The target is an ankyrin repeat protein from Actinomycetes, possibly just one domain of it, and the binder is a nanobody (VHH).

Target sequence: MESPLSPDDLAQLIEQAAETGDLALLRRLADAGSTDALDQLVESATEQENYDELRRLAAAGNQDAADILAELDADT

Starting design: EVQLVESGGGLVQAGGSLRLSCAASGSSEHVMEIGWYRQAPGKQRVVVASIINGVREWYSNSVKGRFTISRDNAKNTVYLQMNSLKPEDTAVYYCWLLPDYLWMYWGQGTQVTVSS

Co-folded model of the target and the binder:
Amino acid sequence: MESPLSPDDLAQLIEQAAETGDLALLRRLADAGSTDALDQLVESATEQENYDELRRLAAAGNQDAADILAELDADT
Amino acid sequence: EVQLVESGGGLVQAGGSLRLSCAASGSSEHVMEIGWYRQAPGKQRVVVASIINGVREWYSNSVKGRFTISRDNAKNTVYLQMNSLKPEDTAVYYCWLLPDYLWMYWGQGTQVTVSS
Repeated sequence: MESPLSPDDLAQLIEQAAETGDLALLRRLADAGSTDALDQLVESATEQENYDELRRLAAAGNQDAADILAELDADT
Repeated sequence: EVQLVESGGGLVQAGGSLRLSCAASGSSEHVMEIGWYRQAPGKQRVVVASIINGVREWYSNSVKGRFTISRDNAKNTVYLQMNSLKPEDTAVYYCWLLPDYLWMYWGQGTQVTVSS
């Protein structure tokens, strides 16, 4: 059997990744088209202080990641 | 075309063990996650265990320490070893597969019944 990934299933996967801090899973879900996973990826990368991930997201055009990095530079 | 076939369900007493198998065929080039979900009558389906990115195991809190997911790449088969079974584990268990696009595949399910 097959179907598009349901909103409930996607939410469970995102929650799973947030619980484990799994940026790789969030990145793959975001690359597959999930804007919710992209938002969580930015949040989790920030919590982990994973600046490499934030820089990658900003370079790809994510404004939230760019704003976070700009605020960090102003503080240092 | 992806096809999944579950087996290994049955009736077992509380404290017992079962091993579920999921034979996968027609797999796509990149599998993001493969695992097991369960659905009890009248309840929402929930993911209980998965293998993420081919290497990372994840378990829900309700099954941590009791269930173990594993795979045999040569047989293209995923297993769920269920130990210390409880009546609340009673459900239909489905194997599921998520490729690198937002599309879900699952099998017909196998019934697991745990009696007190």

Every structure and outcome here comes from computation, with nothing measured in the lab. Residues are numbered sequentially along each chain, not by an antibody scheme.

The starting design sits across the target's N-terminal strand and the helices that follow. The binder's CDR3 and framework W106 lie along target residues M1 to L5, pairing backbone to backbone. Framework R45 forms a salt bridge with target D9, and the binder's E33, S50 and W58 gather around target Q16. Farther along, the binder's R56 pairs with target D22, while its M32, I52 and N53 cover target L25, R28 and L29.

Each design mutates the binder and is compared with the reference, the best design so far, which at first is the starting one.

Does N53Y+Y105G push the binder's affinity up or down?

Result: Down, by prediction. In the reference, N53 in CDR2 hydrogen-bonds to target R28, and Y105 in CDR3 rests against target E2. The variant cannot be placed reliably, so its contacts are unknown. A bulky ring replaces a compact amide while another ring disappears, and either change could be responsible.

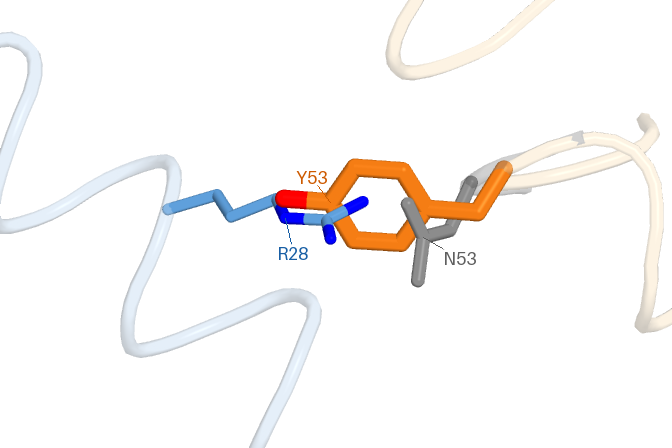
N53Y near target R28, overlaid on the earlier pose, with the old side chain gray, the new one orange and target residues blue. In every panel, a dashed line is a polar contact in that particular model; the text counts only contacts that most of the models share.

Say we engineer E33R+W58R into the binder. Gain, loss, or no real change?

Result: A predicted loss. E33 in CDR1 hydrogen-bonds to target Q16, and W58 in CDR2 leans on the same residue. With both mutated, no dependable pose emerges. Two long, positive side chains may crowd and repel each other here, though their effects cannot be separated.

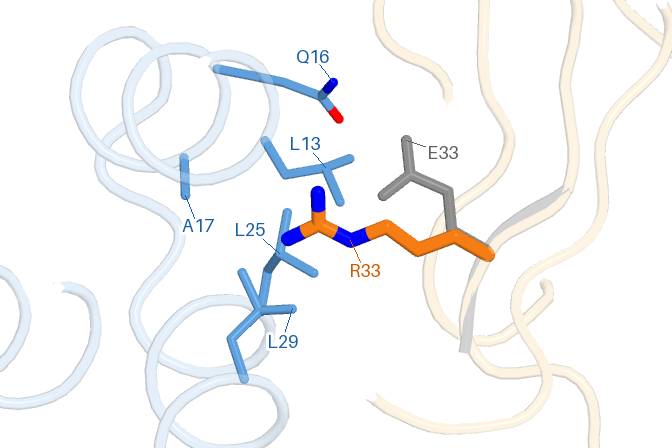
E33R with target L13, Q16, A17, L25 and L29, overlaid on the earlier pose.

Is S50A+R56K predicted to strengthen or weaken binding?

Result: Predicted to weaken it, with the binder's placement uncertain. In CDR2, alanine removes the hydroxyl that S50 offers target Q16. Lysine keeps the charge that R56 presents to target D22, but lacks arginine's broad hydrogen-bonding head. Either could matter.

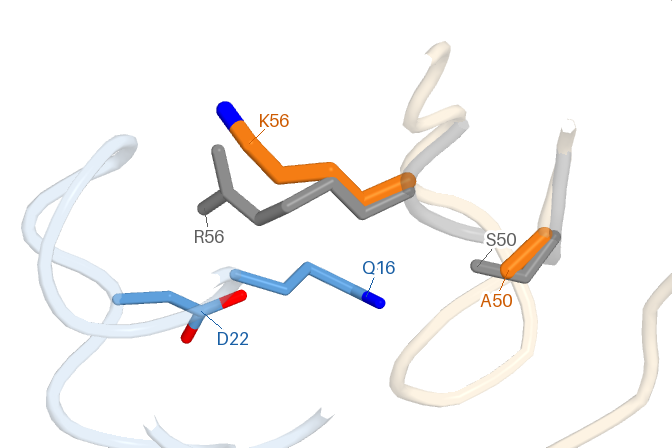
S50A+R56K with target Q16 and D22, overlaid on the earlier pose.

What is the verdict on L102G: tighter, looser, or the same?

Result: Looser, as modelled. L102 in CDR3 touches target L5, A32, G33 and S34, and its backbone hydrogen-bonds to that of L5. The glycine variant has no trustworthy pose. Removing the leucine probably costs hydrophobic contact and makes the loop floppier.

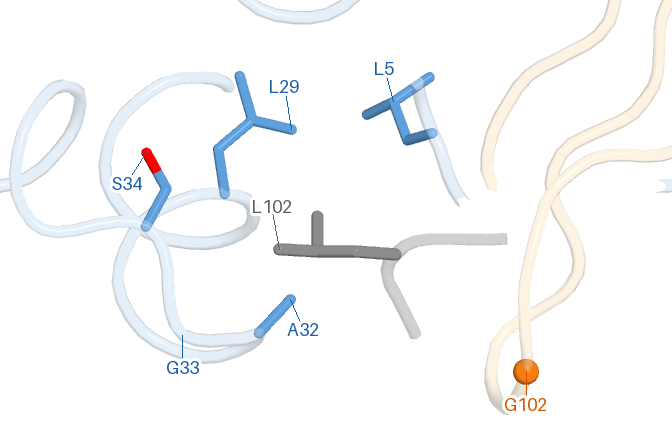
L102G with target L5, L29, A32, G33 and S34, overlaid on the earlier pose.

Does W58Y improve complementarity at the interface?

Result: Yes, predicted binding improves greatly. Where tryptophan meets only target Q16, tyrosine lies against Q16, E19 and T20. Its smaller ring and polar tip may fit this polar helix face better.

The rest of the interface shifts too. The binder's Q44 gains a hydrogen bond to target D8, its V47 reaches target Q16, and its M32 trades target L29 for L25. Binder N53 loses its hydrogen bond to target R28, and binder L102 its backbone bond to target L5. This design becomes the reference.

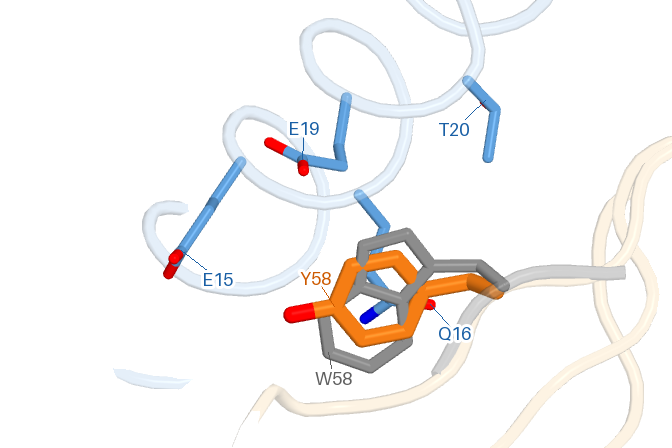
W58Y with target E15, Q16, E19 and T20, the old binder overlaid on the new pose.

Would L98T move affinity up or down?

Result: Sharply down, in the prediction. L98 in CDR3 nestles against target L5 and L13, and the threonine variant cannot be positioned with confidence. A shorter, partly polar side chain probably covers these leucines poorly.

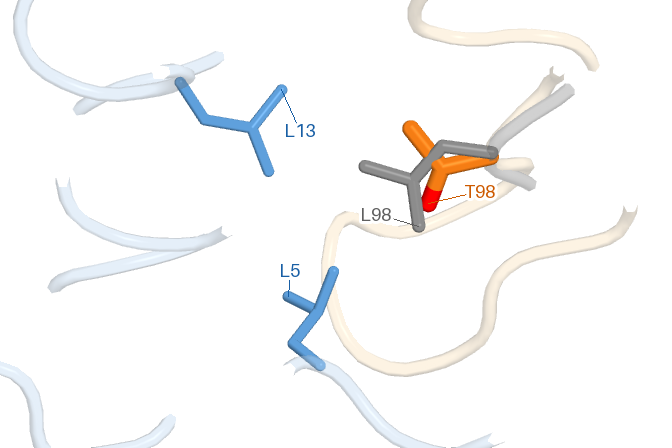
L98T with target L5 and L13, overlaid on the earlier pose.

Suppose we introduce S50T. Does binding gain, lose, or hold steady?

Result: A large predicted loss, with no reliable pose. Threonine retains a hydroxyl like the one S50 uses to hydrogen-bond to target Q16. Its extra methyl group may crowd the site or turn that hydroxyl away, which suggests that the fit here is exacting.

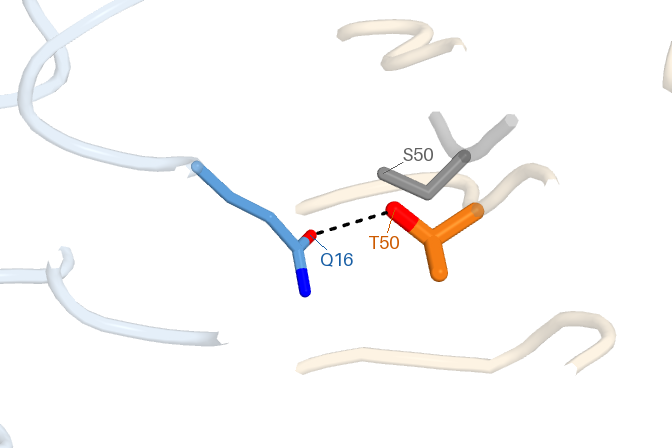
S50T beside target Q16.

Is M32E expected to strengthen or weaken binding?

Result: Expected to weaken it greatly. M32 in CDR1 lies against target L25 and R28. Glutamate could in principle pair with that arginine, yet the variant finds no convincing placement. Methionine's flexible, nonpolar chain likely suits the neighboring leucine better than a charge does.

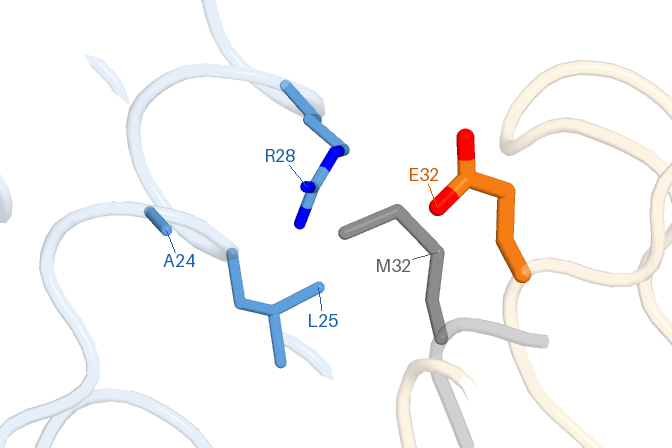
M32E with target A24, L25 and R28.

And the verdict on R56T+D100E: tighter, looser, or the same?

Result: Looser, by computation. R56 touches target T20 and D22, hydrogen-bonding to the backbone of T20 and forming a salt bridge with D22. Threonine keeps only the touch on T20. In CDR3, E100 preserves the backbone hydrogen bond that D100 makes to target R28, while the binder's L98 and L102 both slip off target L5. The missing arginine is a plausible cause, but the pairing leaves that open.

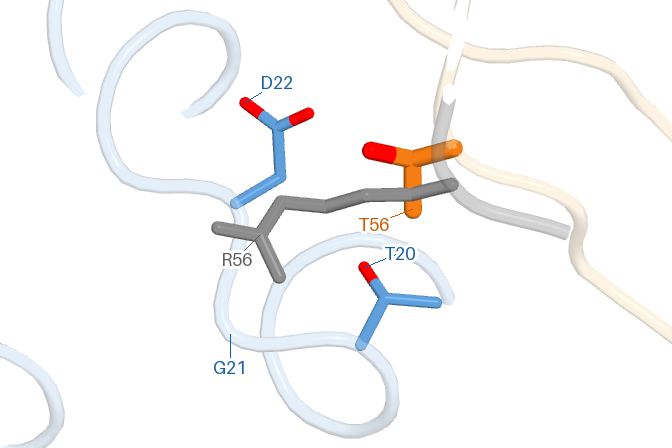
R56T with target T20, G21 and D22.

Does E33S+W96L make for a better fit with the target?

Result: Yes, predicted binding improves. E33 hydrogen-bonds to target Q16, whereas serine only grazes target L13 and Q16. Position 96 in CDR3 makes no lasting contact in either the reference or the variant. The binder also loses a salt bridge from K64 to target E19 and a hydrogen bond from W103 to target E2. These contacts do not explain the gain, and neither mutation can be credited alone. Both carry forward in the new reference.

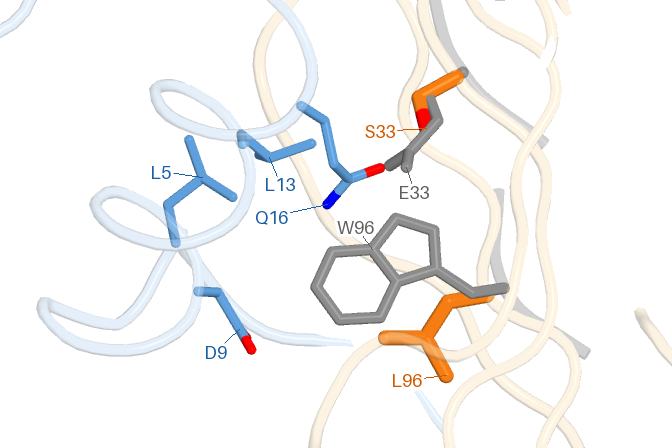
E33S+W96L with target L5, D9, L13 and Q16.

Which way does Y105H push affinity, up or down?

Result: Up, as predicted. Tyrosine simply rests against target E2, while histidine keeps that contact and adds a hydrogen bond to it. The smaller ring may place a donor at a better distance from this acidic residue. This design is now the reference.

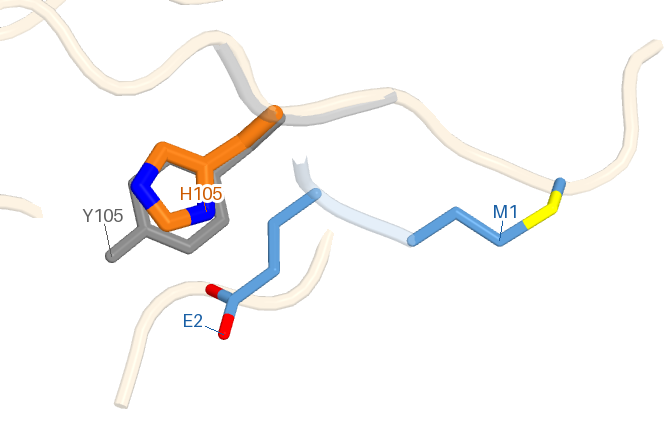
Y105H with target M1 and E2.

Say we build in M32Q+M104Y. Gain, loss, or no real change?

Result: A large computed loss, and the pose is uncertain. Glutamine puts a polar amide where M32 meets target L25 and R28. M104 in CDR3 pairs its backbone with target S3 and tucks against target L5 and D9, where a rigid ring may not fit. The glutamine echoes M32E, but either mutation could be at fault.

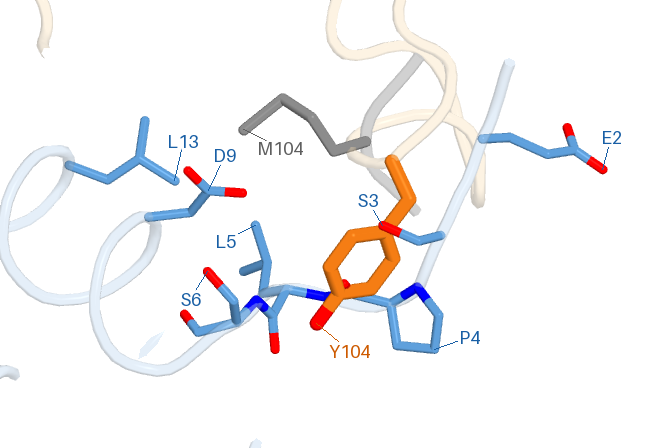
M104Y with target E2 through S6, D9 and L13, overlaid on the earlier pose.

Is R56G predicted to strengthen or weaken binding?

Result: Predicted to weaken it greatly. R56 spans the target loop at T20, G21 and D22, bonding to the T20 backbone and the D22 carboxylate. Glycine holds on to none of these, and the binder adopts a different pose. This single mutation suggests that the arginine helps fix the binder's orientation.

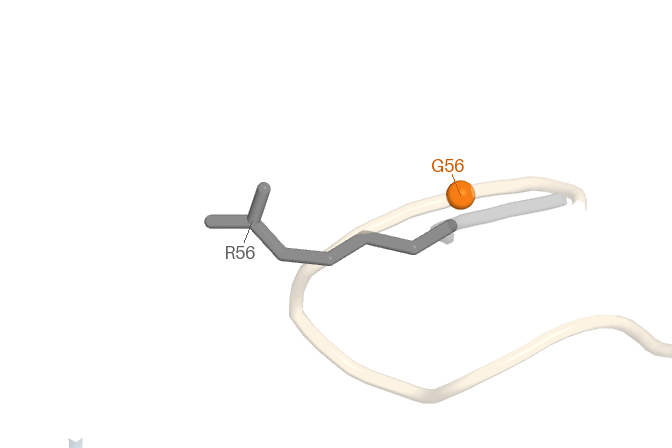
R56G, the old binder overlaid on the new pose, with no target residue close enough to be drawn.

How does N53S+L98I come out: tighter, looser, or the same?

Result: Much looser, as modelled. N53 now hydrogen-bonds to target D22, and serine does likewise. Isoleucine at 98 keeps target L13 but loses L5. Elsewhere, binder I52 trades target D22 for Q16, and binder R56 leaves target G21. Isoleucine, like threonine, branches close to the backbone and may lack leucine's reach, although N53S could also contribute.

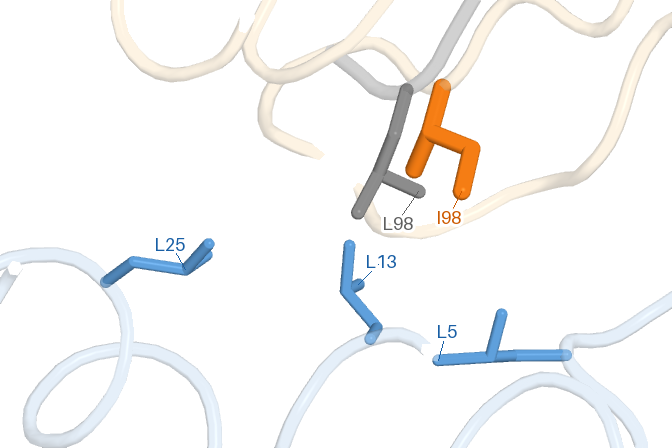
L98I with target L5, L13 and L25.

Does W103I improve complementarity with the target?

Result: No, predicted binding is about unchanged. W103 in CDR3 covers target E2, S3 and P4, and isoleucine retains only E2. Binder I52 gains contact with target Q16, and binder W106 a hydrogen bond to target S3. Meanwhile, the binder's R45 loses its salt bridge to target D9, its L98 leaves target L5, and its H105 loses the hydrogen bond to target E2. The large ring appears dispensable, but the reference keeps it.

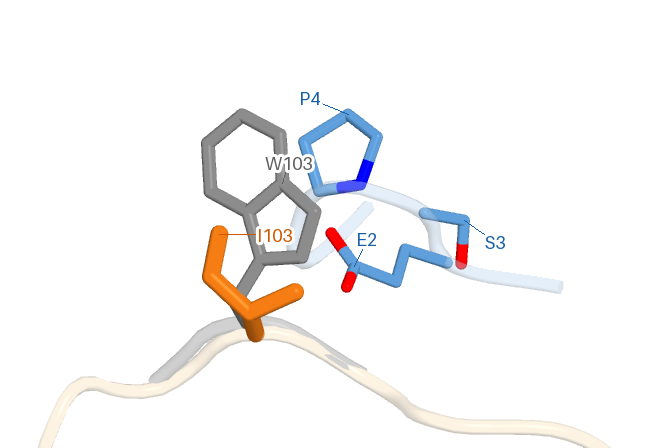
W103I with target E2, S3 and P4.

Does L102D send affinity up or down?

Result: Far down, by prediction. In the current reference, L102 sits against target L5, R28 and L29, but aspartate merely brushes R28. The binder's L98 also loses target L5, and its R56 loses target G21. Together with L102G, this points to a need for nonpolar bulk beside the target's leucines.

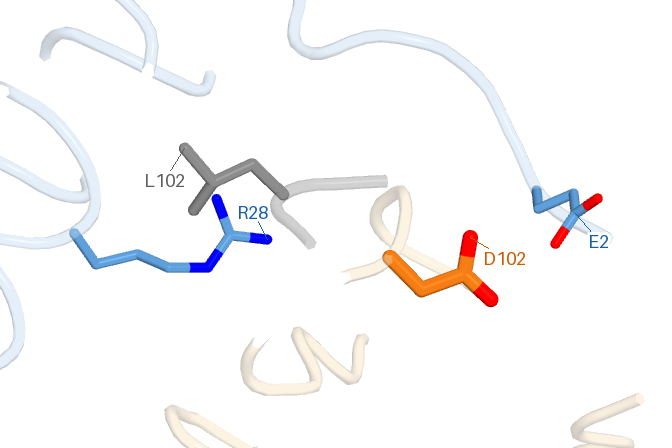
L102D with target E2 and R28, the old binder overlaid on the new pose.

Suppose we make D100L. Is that a gain, a loss, or no real change?

Result: A large predicted loss, leaving the binder's position unresolved. D100 makes a backbone hydrogen bond to target R28, which leucine could in principle keep, so that contact alone does not explain the result. Since glutamate preserves the bond, an acidic side chain may help shape the loop or complement the arginine's charge.

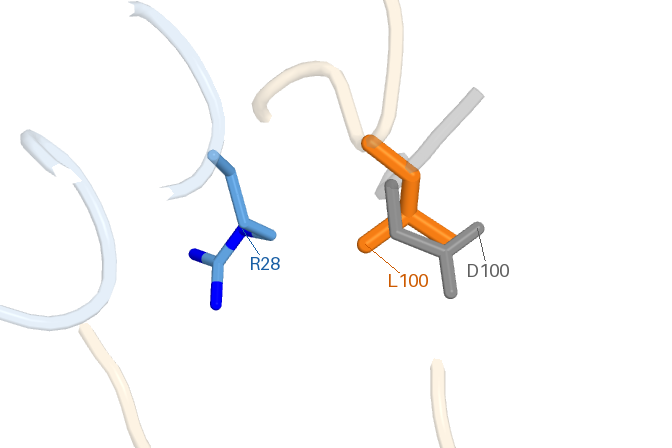
D100L beside target R28.

Is Y58L+H105K expected to strengthen or weaken binding?

Result: Expected to weaken it greatly, with no dependable pose. Leucine removes the flat ring that Y58 lays across target Q16, E19 and T20. Lysine could pair with target E2, but is longer and more flexible than H105, which hydrogen-bonds there. The loss cannot be assigned to either mutation alone.

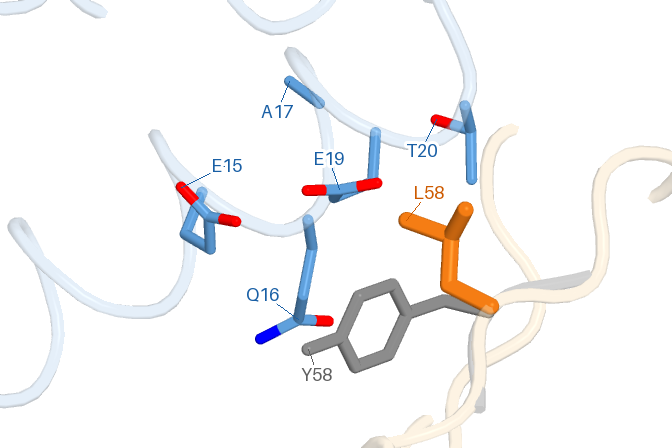
Y58L with target E15, Q16, A17, E19 and T20, overlaid on the earlier pose.

The best design overall carries E33S+W58Y+W96L+Y105H. It is predicted to bind far better than the starting design, and its interface is modelled with confidence.

Final design: EVQLVESGGGLVQAGGSLRLSCAASGSSEHVMSIGWYRQAPGKQRVVVASIINGVREYYSNSVKGRFTISRDNAKNTVYLQMNSLKPEDTAVYYCLLLPDYLWMHWGQGTQVTVSS

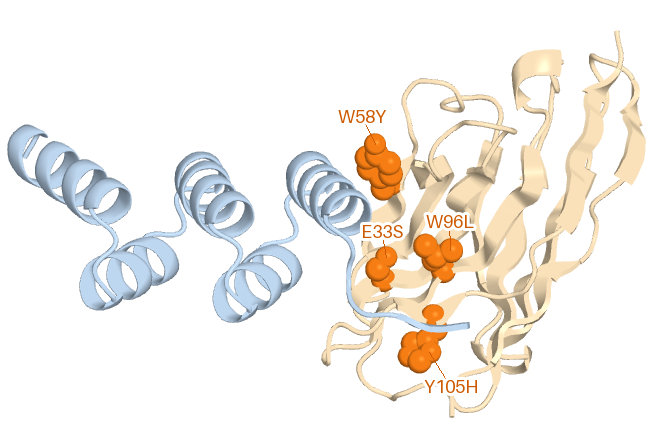
The whole final complex, with the target pale blue, the binder pale orange and the side chains that differ from the start as orange spheres.

What does this target want from a binder?

Around target Q16, E19 and T20, the predictions favor tyrosine at binder position 58 and serine at 50, with framework Y37 also hydrogen-bonding to Q16. They favor arginine at 56 to grip the loop at target D22. The target's L5, L13, L25 and L29 are best met by nonpolar side chains: leucine at binder positions 98 and 102, and methionine at 32. Aspartate is preferred over leucine at 100, near target R28.

Along the target's first strand, the favored design keeps the backbone pairing of binder M104 and W106, and offers histidine at 105 to target E2. Position 103 tolerates isoleucine. Serine at 33 and leucine at 96 are supported only as a pair.

The predictions argue against acidic side chains at 32 or 102, glycine at 56 or 102, and threonine at 50 or 98. Even a nearby target arginine does not make a charge a good substitute for nonpolar contact here.